# Design review of a minibinder for a TnsA endonuclease N-terminal domain-containing protein

The target was a TnsA endonuclease N-terminal domain-containing protein from Gammaproteobacteria.

Target sequence: MTDTDKPINPKHEKLLKTRGRGRGKDYEPFIKVHEISSSGESVRIRSASVGRVHHLLSRIELLAFLVFDQFEQTIDIREQYPLPINDTLDICSRLGIRHPQIHGGLTVVSTDLLVDLSPICSDLVLDSYTTDGTYPGRQR

Starting minibinder: MSSDKYKPVYVFSIKDGDKILYAVLGYPKDPNKPNGVVAVYPPEEIKDIEEAIEYAEELSELAFKRADQ

All structures and binding outcomes described here were computed by a prediction model, and none was measured in the laboratory.

## The binder's third strand

V40→N, placed in the starting design, seemed unfavorable to predicted binding. Binder V40 lay against target T111, and asparagine kept that contact without adding a hydrogen bond. An unpartnered amide was probably a poor substitute for valine, which is nonpolar and well suited to a strand. Next door, binder A39 lost its packing against target L113. The starting design remained the incumbent.

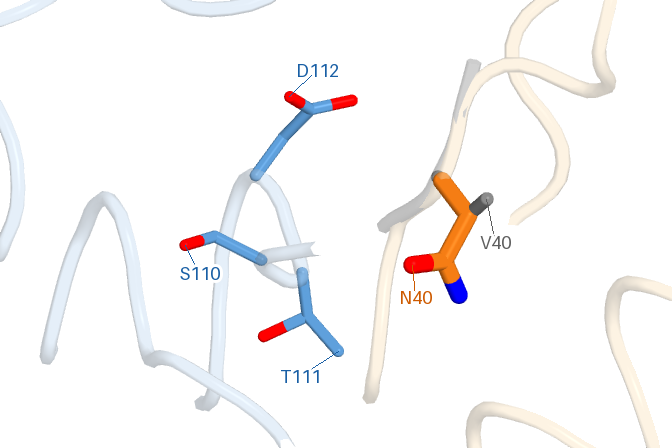
V40→N beside target S110, T111 and D112, with the old side chain in gray, the new one in orange and target residues in blue. Dashes in these pictures mark polar contacts in a single prediction; the discussion ignores those that don't recur across predictions.

The V38→I replacement seemed to hurt predicted binding. Valine touched target T111, and the longer isoleucine reached both T111 and L114. The added contact did not account for the loss, though the extra carbon may have crowded a site that valine already filled. V38 was kept.

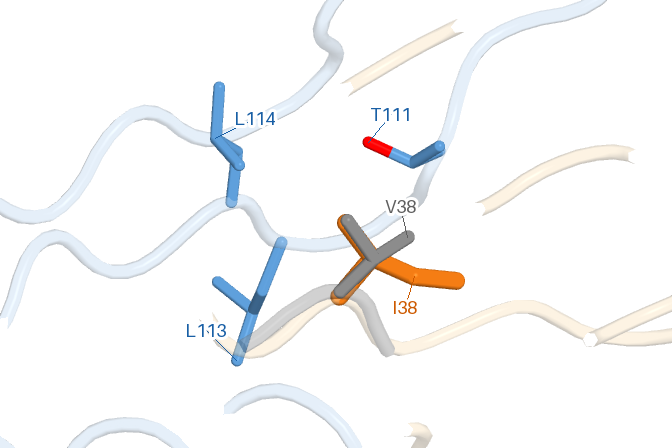
V38→I with target T111, L113 and L114.

The A39→Q mutant's affinity was estimated to be far lower than the incumbent's. Like alanine, glutamine made backbone hydrogen bonds with target D112 and L113 and rested against L113. On the binder's first strand, however, I14 lost target A64 and D16 lost its salt bridge to target R59. A long, polar side chain plausibly fitted badly here and disturbed the neighboring sheet, a cost that new contacts with target I97 and P84 did not offset. The mutant was dropped.

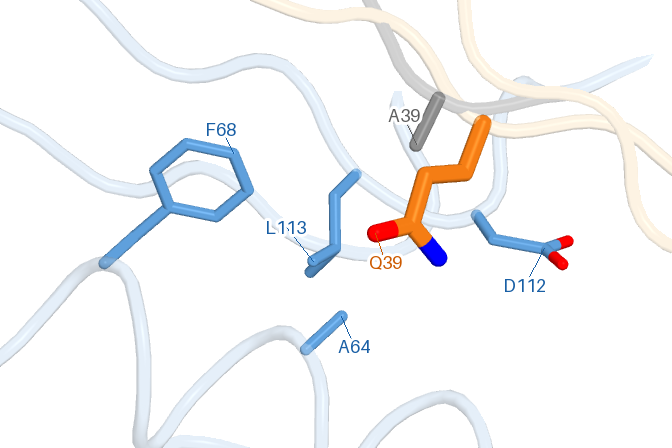
A39→Q with target A64, F68, D112 and L113.

## The first and second strands

The D16→Y mutant was expected to keep the incumbent's affinity. Aspartate, on the binder's first strand, had formed a salt bridge with target R59 and touched R59, I60 and L63. Tyrosine gave up the charge pair and L63 but still lay against R59 and I60. Either the ring compensated or the salt bridge was worth little. D16 stayed.

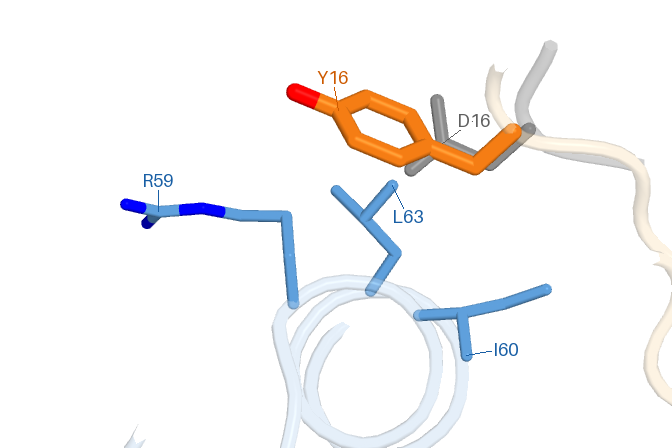
D16→Y with target R59, I60 and L63.

With L25→N, predicted binding held. Leucine on the binder's second strand had met target L126, whereas the shorter, polar asparagine had no consistent contact with the target. This suggested that the leucine pair contributed little. The replacement was not retained.

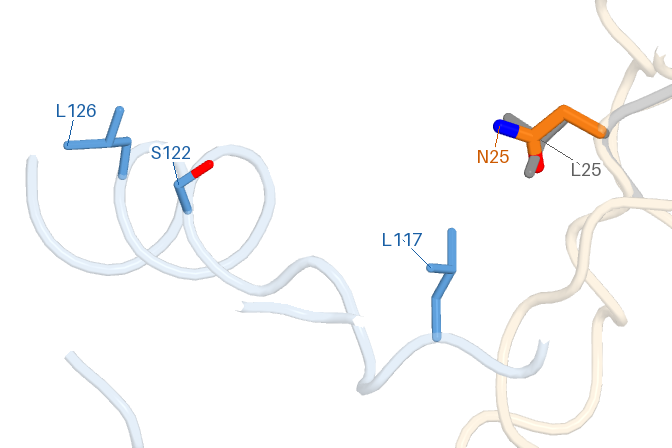
L25→N with target L117, S122 and L126.

Carrying L25→Y, the modelled complex appeared as stable as the incumbent. The ring kept target L126 and extended to L117. Since neither removing nor enlarging the contact mattered, position 25 looked permissive, and leucine remained.

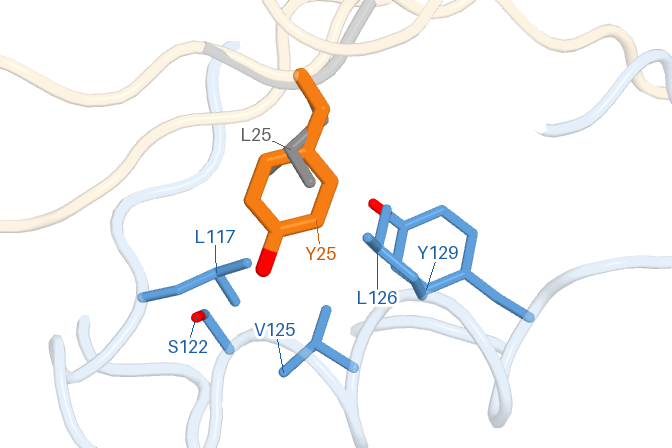
L25→Y with target L117, S122, V125, L126 and Y129.

## The start of the third strand

G36→R, introduced into the incumbent, seemed favorable to predicted binding. Glycine had only grazed target V115. Arginine laid its side chain against target L114 and formed a salt bridge with D116, a pair of neighbors suited to its nonpolar stem and charged tip. These gains presumably outweighed its approach to the like-charged target R78 and some rearranged packing at binder I14 and D16. The mutant became the incumbent.

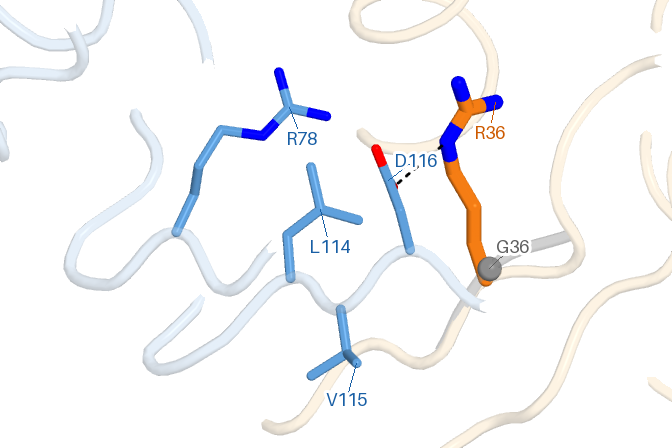
G36→R with target R78, L114, V115 and D116.

The V37→I replacement seemed to do nothing for predicted binding. In the incumbent, valine touched target F68 and paired its backbone with V115. Isoleucine preserved both interactions and added packing against V115 and L117. The site evidently accepted either branched side chain without rewarding the larger, so V37 was kept.

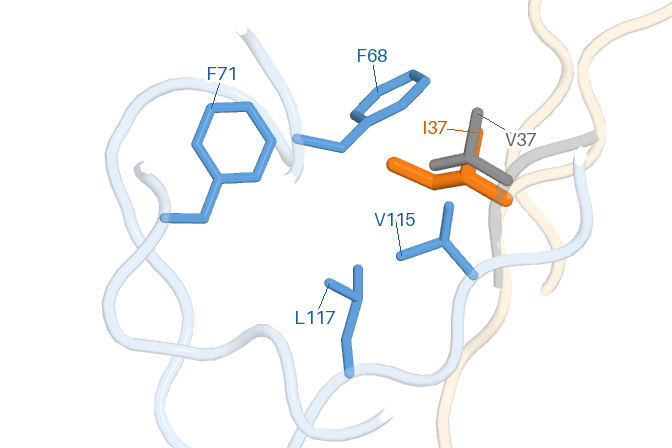
V37→I with target F68, F71, V115 and L117.

## The helix end and the periphery

The R66→N mutant's affinity was estimated to be close to the incumbent's. Near the end of the binder's helix, arginine had hydrogen-bonded to the backbone of target G20 and P82, and had both bonded to and leaned on Y81. Asparagine lost G20 and P82, but hydrogen-bonded to Y81 and touched P84. One polar arrangement apparently substituted for another, and the incumbent was unchanged.

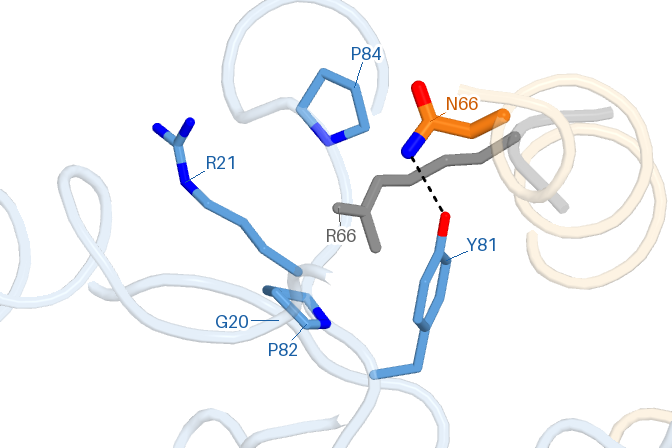
R66→N with target G20, R21, Y81, P82 and P84.

The K33→I mutant was expected to retain the incumbent's affinity. In this binder loop, lysine and isoleucine alike only brushed target P119. The nonpolar side chain found little to bury itself against, which probably explained the indifference. K33 stayed.

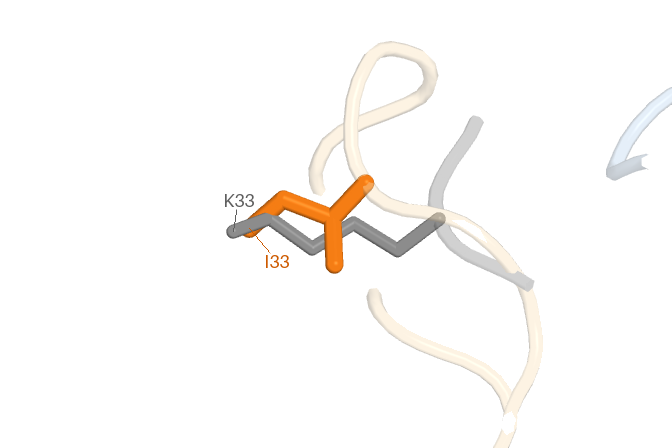
K33→I, with no target residue close enough to be drawn.

For Y27→F, the prediction was that binding held. Neither ring on the binder's second strand made a lasting contact with the target, so removing the hydroxyl had little interface to affect. The replacement was set aside.

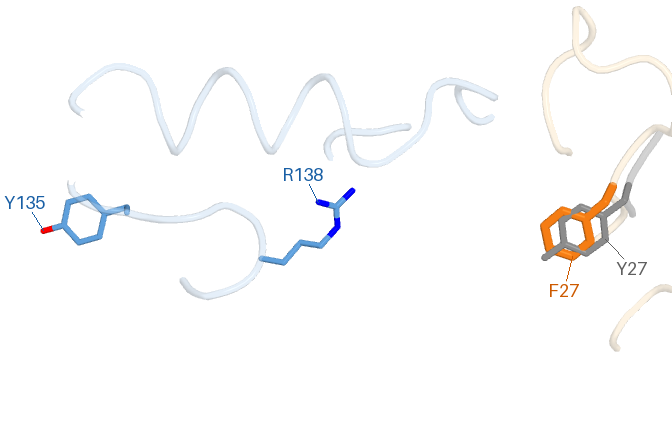
Y27→F with target Y135 and R138.

With A67→Q, the complex was modelled as about as stable as the incumbent. Alanine, at the end of the binder's helix, had made a backbone hydrogen bond to target Y81, while glutamine had no regular partner. Binder R66 also lost its hydrogen bonds to target G20 and Y81. New packing by binder F12, I14 and D16 may have compensated, or the helix tip may simply have mattered little. A67 was kept.

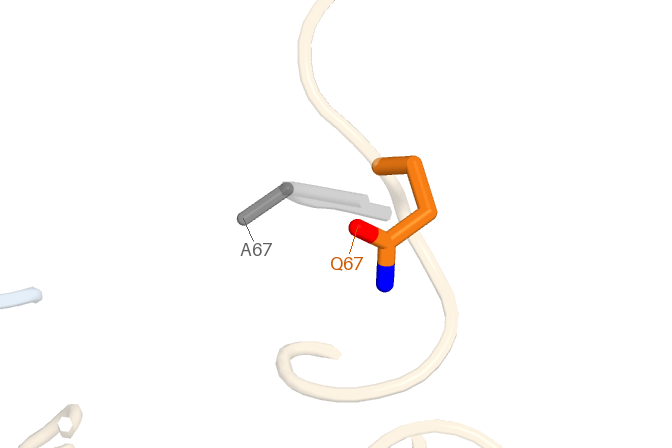
A67→Q, with the old binder laid onto the new pose and no target residue close enough to be drawn.

## The first strand and the helix face

It seemed that S13→P, placed in the incumbent, favored predicted binding. Serine on the binder's first strand had no persistent target contact, whereas proline sat against target T134. Binder I14 meanwhile lost target I60, and binder Y41 lost a hydrogen bond to target S58. Proline often disrupts strands because it lacks a backbone NH, but here its ring may have supplied useful packing or stiffened a suitable conformation. This mutant, carrying both R36 and P13, became the incumbent.

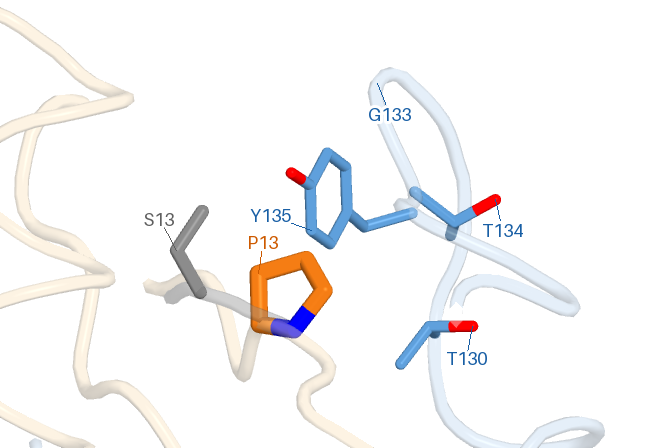
S13→P with target T130, G133, T134 and Y135.

The E58→Q replacement seemed to leave predicted binding unchanged. Glutamate in the binder's helix had packed against target I91 and formed a salt bridge with R94. Glutamine kept I91 and hydrogen-bonded to R94 instead, so a neutral partner apparently sufficed. New interactions elsewhere, including backbone pairing of binder V11 with target R138, brought no net gain. E58 remained.

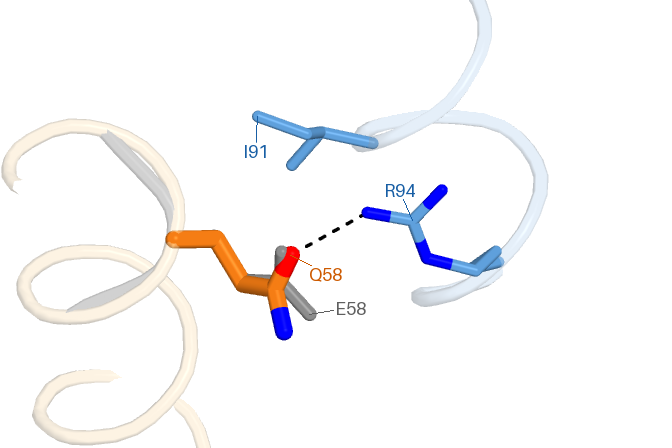
E58→Q with target I91 and R94.

The Y55→F mutant's estimated affinity was near the incumbent's. Both side chains reached from the binder's helix to target L95 and I97, suggesting that the ring did the work on this nonpolar patch and the hydroxyl was dispensable. Added packing at binder F12, L21 and Y41 did not shift the outcome, and Y55 was kept.

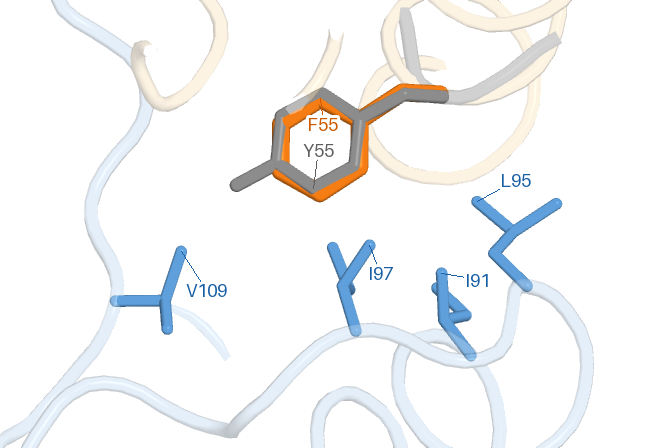
Y55→F with target I91, L95, I97 and V109.

R66→N, now made alongside P13, was expected to keep the incumbent's affinity. Arginine's hydrogen bonds to the backbone of target G20 and P82, and its packing on Y81, gave way to a backbone hydrogen bond to Y81 and contact with P84. Binder R36 also moved off target L114, touching D116 and approaching the like-charged target R23. The exchange again appeared even, and R66 stayed.

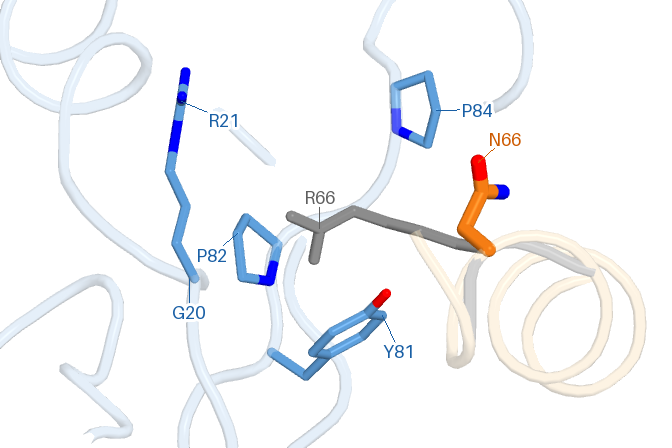
R66→N in the P13 background, with target G20, R21, Y81, P82 and P84.

## The assembled interface

The best design overall was G36→R + S13→P. Its predicted binding was far better than that of the starting design, and its interface was modelled with confidence.

Final sequence: MSSDKYKPVYVFPIKDGDKILYAVLGYPKDPNKPNRVVAVYPPEEIKDIEEAIEYAEELSELAFKRADQ

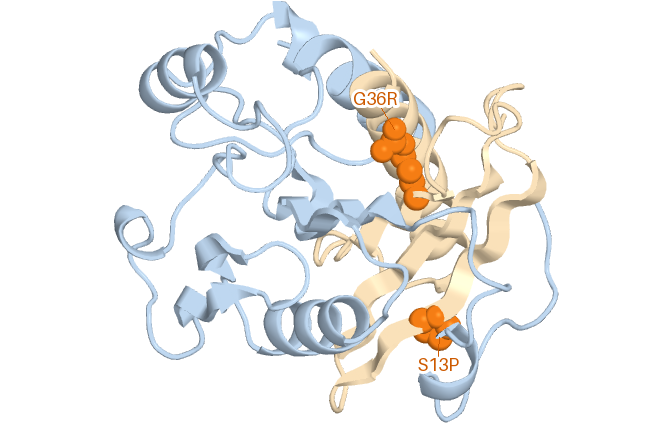
The whole final complex, with the target in pale blue, the binder in pale orange and the side chains that differ from the start as orange spheres.

## What the target wants from a binder

The predictions favored a binder strand paired with the target backbone from D112 to L117, through binder N35, V37, A39 and Y41. Compact, nonpolar side chains suited its middle: valine or isoleucine at 37, valine at 38 and 40, and alanine at 39. The improvements came where a small residue had left target surface unused, with arginine at 36 reaching target L114 and D116, and proline at 13 meeting target T134.

In the final model, binder F12, I14 and L21 covered nonpolar target residues including L126, L63, F68 and I60. On the other side, binder I46, Y55, L59 and L62 covered target I97, L95, L83 and I91. Of these binder positions only 55 was varied, and either tyrosine or phenylalanine served.

The salt bridges at binder 16 and 58 were individually replaceable, and positions 25, 27, 33, 66 and 67 tolerated what was tried. The predictions argued against isoleucine at 38, asparagine at 40 and, most strongly, glutamine at 39. They favored leaving that stretch of the paired strand compact and nonpolar.